Student: Which surface does this minibinder cover on its target, a DUF2190 family protein from Romboutsia?

The target sequence is: MARYIRKGDTVQKLNNTEQVILYGDVVKLSTRIGIAASTINPGEVGTVNIVGVYEIKAESDEVLAIGETVYLNESGNITKTVGNVVVGIAVEDKASGTPFARVKIG

The starting binder, 84 residues long, is: SEEERRRIYYKERFMRILQSMMPDPDPPDIPDNLKELFGPDGRRLNPKGRREFRRVMRELLRLLGPNDPDYPYVKYRYDELQRQ

The predicted pose of the binder on its target:
Amino acid sequence: MARYIRKGDTVQKLNNTEQVILYGDVVKLSTRIGIAASTINPGEVGTVNIVGVYEIKAESDEVLAIGETVYLNESGNITKTVGNVVVGIAVEDKASGTPFARVKIG
Amino acid sequence: SEEERRRIYYKERFMRILQSMMPDPDPPDIPDNLKELFGPDGRRLNPKGRREFRRVMRELLRLLGPNDPDYPYVKYRYDELQRQ
Repeated sequence: MARYIRKGDTVQKLNNTEQVILYGDVVKLSTRIGIAASTINPGEVGTVNIVGVYEIKAESDEVLAIGETVYLNESGNITKTVGNVVVGIAVEDKASGTPFARVKIG
Repeated sequence: SEEERRRIYYKERFMRILQSMMPDPDPPDIPDNLKELFGPDGRRLNPKGRREFRRVMRELLRLLGPNDPDYPYVKYRYDELQRQ
């Protein structure tokens, strides 16, 4: 049994770190990610997008095909190498040498 | 620190300008403080906007340094603008 609450494109996230989260930053949400919809100062609650297509920096030398599952590595780059943080899927082909991927999160 | 504040400023300005240029079937309004950088279609930089975006990226690259994880992406966009 399930009850509708809302479309669920965003979450409210407390920045419990000492670092500023900048507009457009990738934000780790346990085993997933979101994208900061605004700058969130330490101790503040801000909106994080959890659904959408985003261009995110990526391992330059990797090739991606549409539909491949991608992950976030320790360098903060999109990679096809399986890891603990799942980003989503590639929505465009990526050639080797391109330092970003276009991915659907959520 | 003053250097950290400048890096934050230029990174946010870079992202705001870049986001304003992104194609979208139903794009958000361009922020008022950035409108002067865009041409009549509202999604392409005018000559002033191109100079400002180049300046912002140049400053950000200097503040990041070549070993910063963000440097390759900003460099790619900087070189892309130079080719246009």

Tutor: It spans strands and loops. Binder helix 1 lies against target L22, Y23, D25 and T39, while helix 4 meets target E55, P99 and F100, near R102. The structures are computed, and every effect on binding is a judgment from the modelled interface, not a measurement. Each variant is compared with the parent, the best design up to that point.

Student: What happens with Q19L, D70H and P72Y together in the binder?

Tutor: The calculation disfavors them, so the starting design stays the parent. In it, Q19 rests against target Y23, while D70 and P72 in helix 4 only graze target K57 and P99. The variant has no reliably modelled placement on the target, so its contacts are unknown, and no single mutation can be blamed.

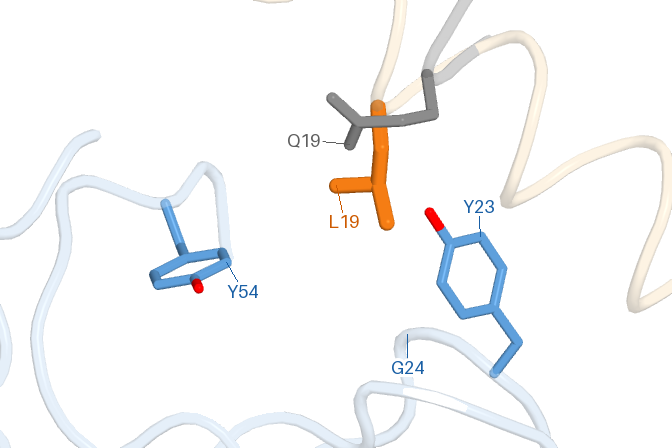
Q19L near target Y23, G24 and Y54, with the old side chain in gray, the new one in orange and target residues in blue. Here and below, any dashes link polar atoms that lie close in one sampled model; the text goes by what most predictions agree on, which may be fewer bonds.

Student: What about R77Y, in helix 4?

Tutor: Predicted affinity increases, and this becomes the parent. The arginine forms a salt bridge with target E55 but also sits near the positive charge of target R102. Tyrosine hydrogen-bonds to E55 and lies against it, and binder Y73 gains contact with target K57. The benefit plausibly comes from keeping a partner for E55 while removing the repulsion.

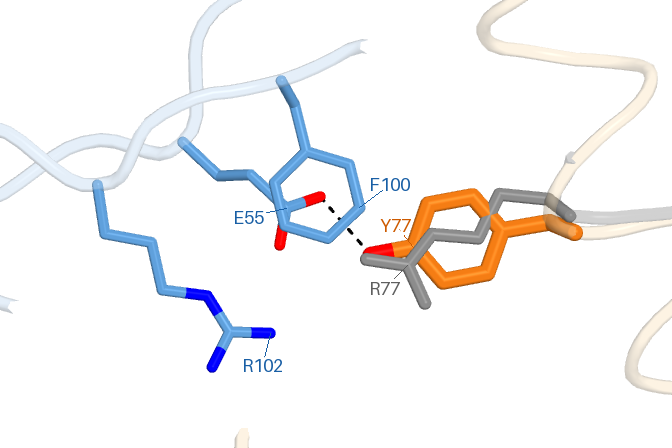
R77Y with target E55, F100 and R102.

Student: And M15R, in helix 1?

Tutor: It is disfavored by the calculation and is not kept. Methionine sits against target Y23 and G24. Arginine does too, adding a hydrogen bond to the Y23 backbone and a salt bridge with target D25. However, binder K11 loses its own bridge to D25 and its contact with target L22. The new interactions may partly just replace old ones.

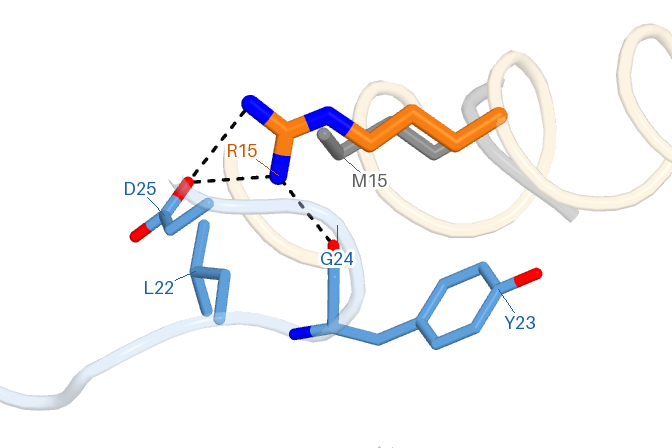
M15R beside target L22, Y23, G24 and D25.

Student: How does Y73I fare?

Tutor: Predicted affinity decreases sharply, and the parent stands. From helix 4, Y73 hydrogen-bonds to target E55 and nestles against E55, K57 and F100. With isoleucine, the complex can no longer be modelled with confidence. A shorter, branched side chain with no hydroxyl probably can neither fill that space nor satisfy the carboxylate.

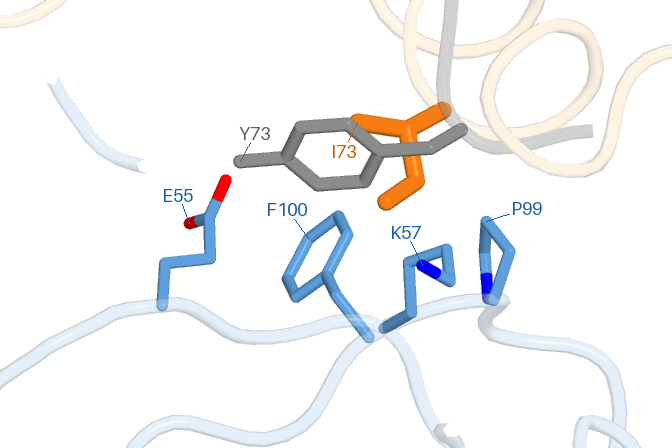
Y73I among target E55, K57, P99 and F100.

Student: What does R16A do?

Tutor: The calculation disfavors it, so arginine stays. R16 in helix 1 leans on target Y23, which alanine scarcely reaches. Arginine is more than a charge: its long chain and flat end can cover an aromatic ring, and losing that cover is the likely cost.

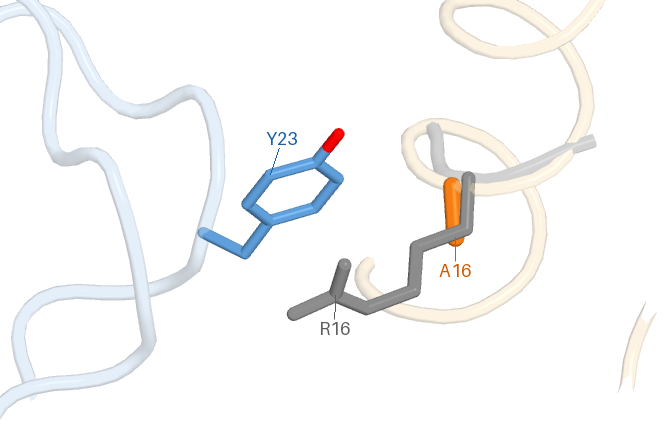
R16A next to target Y23.

Student: And I8L?

Tutor: This one is favored by the calculation and joins the parent. Both side chains touch target L22 from helix 1, so the contacts do not explain the gain. Leucine generally suits a helix better than isoleucine, which branches close to the backbone, and it may also fit this nonpolar spot more comfortably.

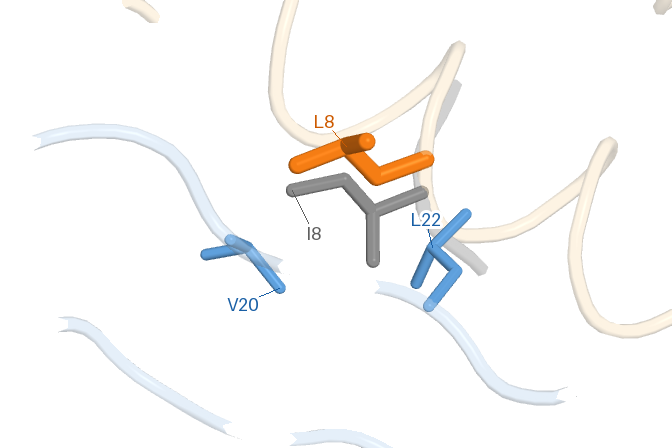
I8L with target V20 and L22.

Student: What comes of Y76W, in helix 4?

Tutor: Predicted affinity is essentially unchanged, and the parent keeps its tyrosine. Either ring lies against target P99 and F100. Proline and phenylalanine both make good partners for an aromatic face, and the larger ring apparently adds nothing that tyrosine does not already supply.

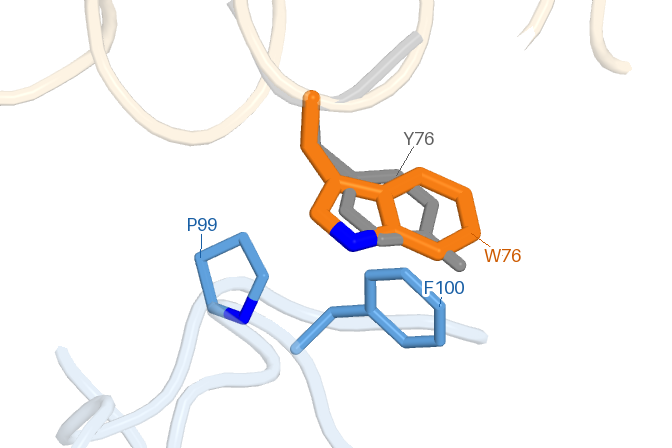
Y76W against target P99 and F100.

Student: What does M15R do now that the parent carries L8?

Tutor: Predicted affinity decreases again, so methionine remains. Arginine keeps the contacts with target Y23 and G24, bonds to the Y23 backbone, and both touches and pairs with target D25. Binder K11 again gives up its salt bridge to D25, and this time the bridge between binder D70 and target K57 goes too. In this setting, the gains seem not to cover the losses.

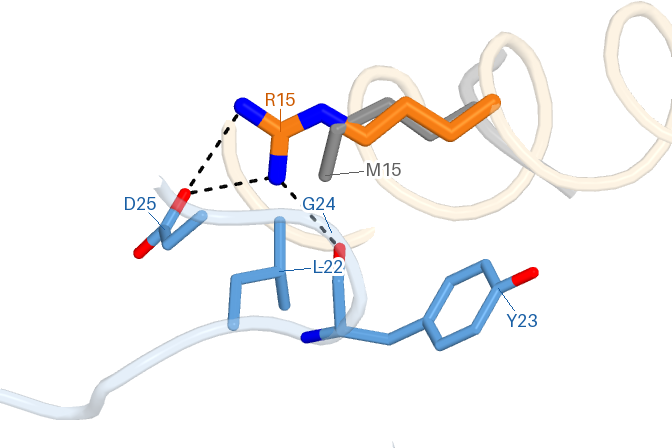
M15R near target L22, Y23, G24 and D25.

Student: What about Y76L?

Tutor: It is strongly disfavored by the calculation and is dropped. Tyrosine covers target P99 and F100, whereas the leucine variant yields no trustworthy arrangement of the complex. Since tryptophan is tolerated, I infer that this position needs a broad aromatic surface, and that being hydrophobic is not enough.

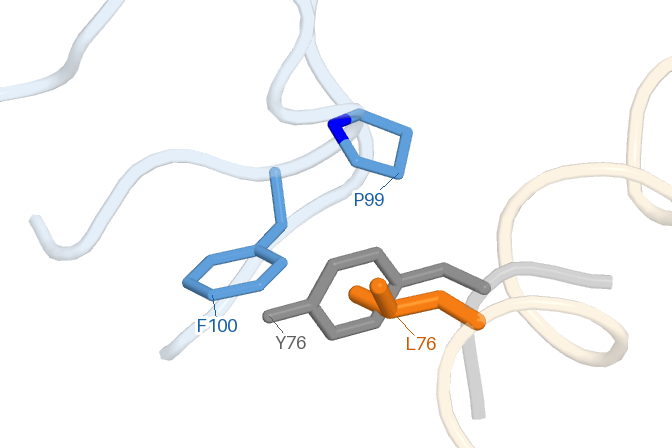
Y76L beside target P99 and F100.

Student: And P69E, in a binder loop?

Tutor: The calculation sees no real difference, and the parent is retained. Proline just brushes target K57, S75 and N77. Glutamate settles against S75 but forms no salt bridge with K57. Putting an acid near a lysine does not ensure that they pair.

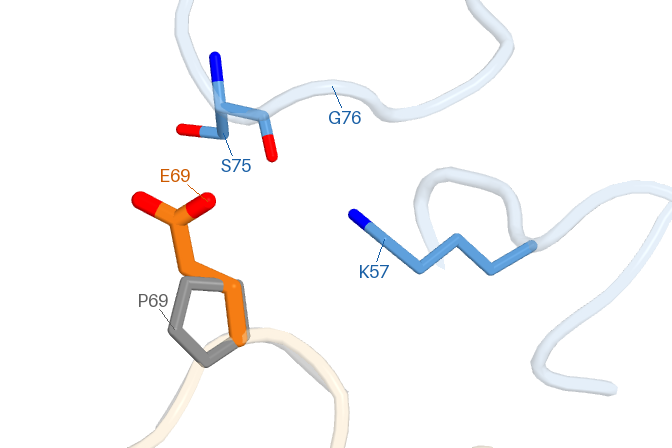
P69E with target K57, S75 and G76.

Student: How does E12Y compare with the parent?

Tutor: Predicted affinity stays about level, so it is not adopted. In helix 1, glutamate touches target L22 and Y23 and hydrogen-bonds to target T39. Tyrosine retains only the Y23 contact. That suggests the T39 bond is dispensable, or that ring-to-ring contact makes up for it.

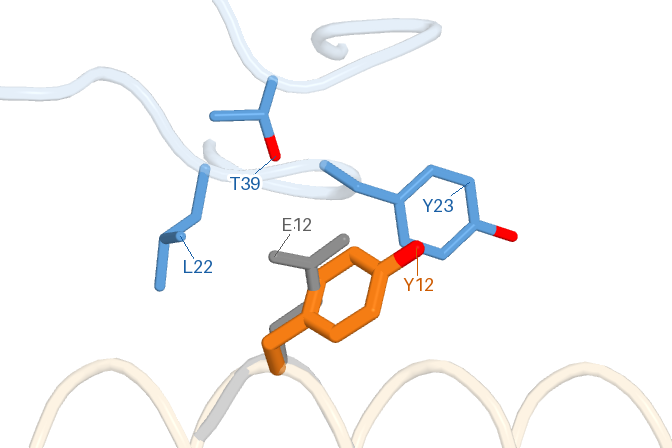
E12Y near target L22, Y23 and T39.

Student: What about P47A?

Tutor: The prediction hardly moves, and proline stays. This position in helix 3 has no persistent contact with the target as either residue, which is consistent with the neutral result.

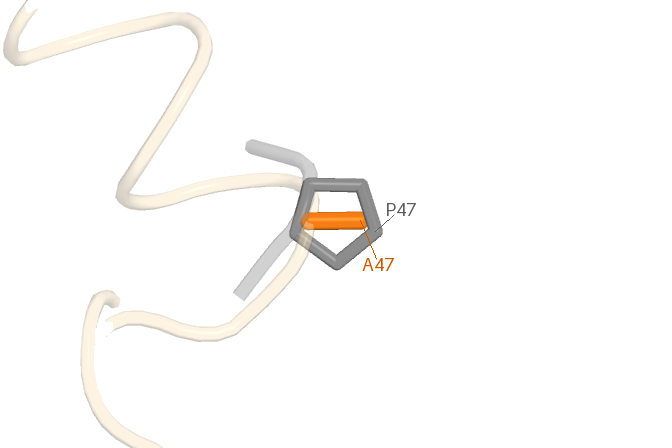
P47A, with no target residue close enough to be drawn.

Student: What happens when R16M, M22E and P69W are combined?

Tutor: Predicted affinity decreases steeply, and none is carried forward. In the parent, R16 contacts target Y23, binder M22 sits in a loop with no lasting target contact, and P69 skims target K57, S75 and N77. The variant's position on the target is too uncertain to read. Disturbing the Y23 contact or crowding the loop with tryptophan could matter, but these effects cannot be separated.

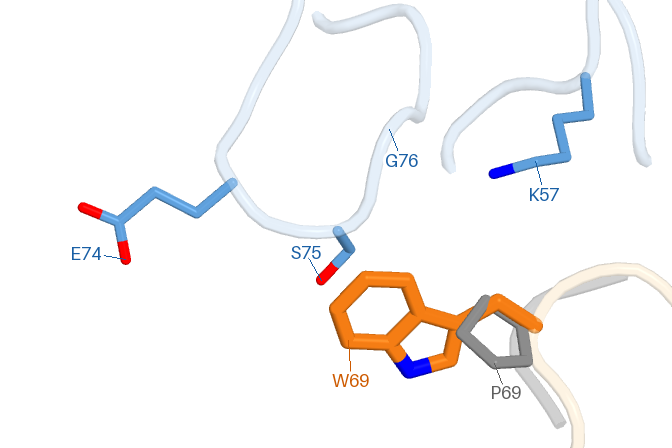
P69W, one of the combined mutations, with target K57, E74, S75 and G76.

Student: And Y77F?

Tutor: The calculation disfavors it heavily, so tyrosine is kept. Y77 hydrogen-bonds to target E55 and lies against E55 and F100. Phenylalanine, which differs only in lacking the hydroxyl, keeps F100 but lets go of E55. Binder Y73 also loses its hydrogen bond and its packing with E55. That hydroxyl therefore seems to help hold both tyrosines around the carboxylate.

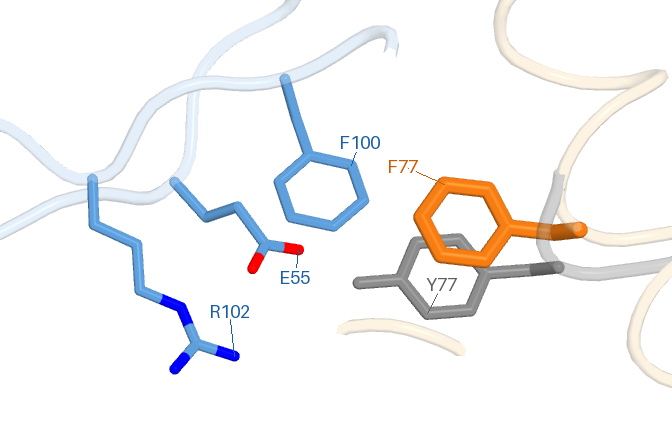
Y77F among target E55, F100 and R102.

Student: What about E12Y, M15R and D70E together?

Tutor: Predicted affinity increases, and all three enter the parent. Y12 gives up glutamate's hydrogen bond to target T39 but keeps contact with both L22 and Y23. R15 still touches target Y23, though not G24, and adds the Y23 backbone bond and the D25 salt bridge, which binder K11 again loses. E70 only grazes target K57, where D70 made close contact and a salt bridge.

Student: How does that fit with the single mutations?

Tutor: Alone, E12Y is neutral and M15R is disfavored, while D70E is not tested by itself, so the credit belongs to the combination. Y12 and R15 may fit around target Y23 better together, but the contacts do not settle it. Evidently, losing the K11 bridge need not rule out a predicted gain.

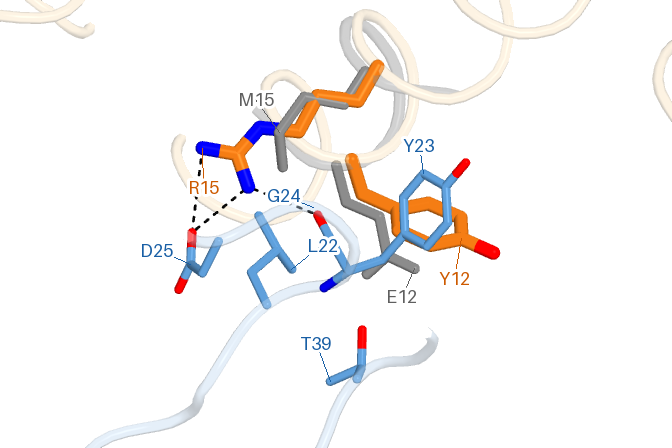
M15R and E12Y with target L22, Y23, G24, D25 and T39.

Student: What does R15K do to this parent?

Tutor: It is disfavored by the calculation, and arginine remains. Lysine preserves the Y23 contact, the backbone hydrogen bond and the D25 salt bridge, and also touches target G24. Elsewhere, binder E70 gains contact with target K57 while binder Y73 loses it. These similar contacts give no clear explanation, though arginine's flat, multi-donor end may bridge Y23 and D25 with better geometry.

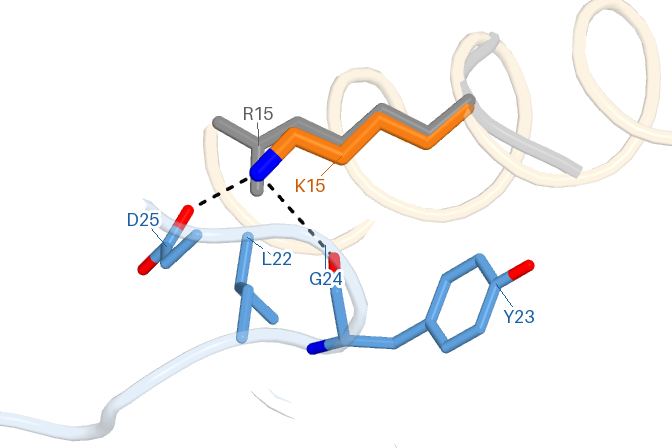
R15K beside target L22, Y23, G24 and D25.

Student: And P27N, in a binder loop?

Tutor: The calculation favors it, making this variant the parent. Neither proline nor asparagine makes a stable contact with the target, so the interface offers no explanation. Freeing the loop from proline's backbone constraint might help the binder indirectly, but that is conjecture.

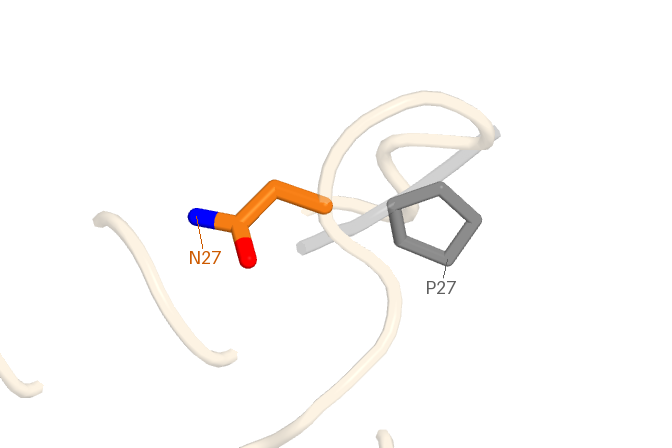
P27N, with the old binder laid onto the new pose and no target residue close enough to be drawn.

Student: How about Y12R?

Tutor: Predicted affinity decreases, so tyrosine stays. Y12 lies against target L22 and Y23, while arginine reaches only L22. Glutamate and tyrosine both touch Y23 from this position, so losing that contact is a reasonable explanation.

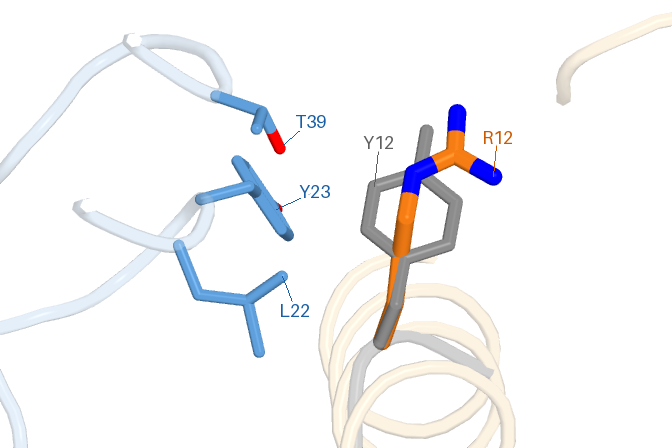
Y12R near target L22, Y23 and T39.

Student: Which design comes out best overall?

Tutor: The one carrying I8L, E12Y, M15R, P27N, D70E and R77Y. It is strongly favored over the start by the calculation, and its interface is modelled with confidence.

Its sequence is: SEEERRRLYYKYRFRRILQSMMPDPDNPDIPDNLKELFGPDGRRLNPKGRREFRRVMRELLRLLGPNDPEYPYVKYYYDELQRQ

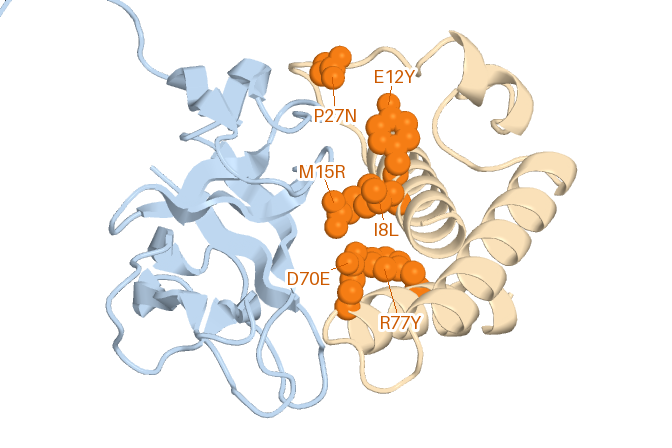
The whole final complex, with the target in pale blue, the binder in pale orange and the side chains that differ from the start as orange spheres.

Student: So what does this target want from a binder?

Tutor: On helix 4, the predictions favor a cluster of aromatic residues. Binder Y73 and Y77 both hydrogen-bond to target E55 and rest against F100, with Y73 also reaching K57, so both positions call for a ring with a hydroxyl. Position 76 needs an aromatic face over target P99 and F100, and either tyrosine or tryptophan serves.

On helix 1, they favor covering the target's exposed nonpolar side chains. Binder L8 meets target V20 and L22, K11 lies along L22, Y12 spans L22 and Y23, and the long R16 rests on Y23. Arginine is preferred to lysine at 15 for linking the Y23 backbone to D25, but it improves on methionine only in the company of Y12 and E70.

The predictions argue against aliphatic replacements such as isoleucine at 73 or leucine at 76, against removing the hydroxyl at 77, and probably against a positive charge there beside target R102. They also disfavor giving up contact with target Y23 through alanine at 16 or arginine at 12. A new salt bridge is best judged together with whatever it displaces.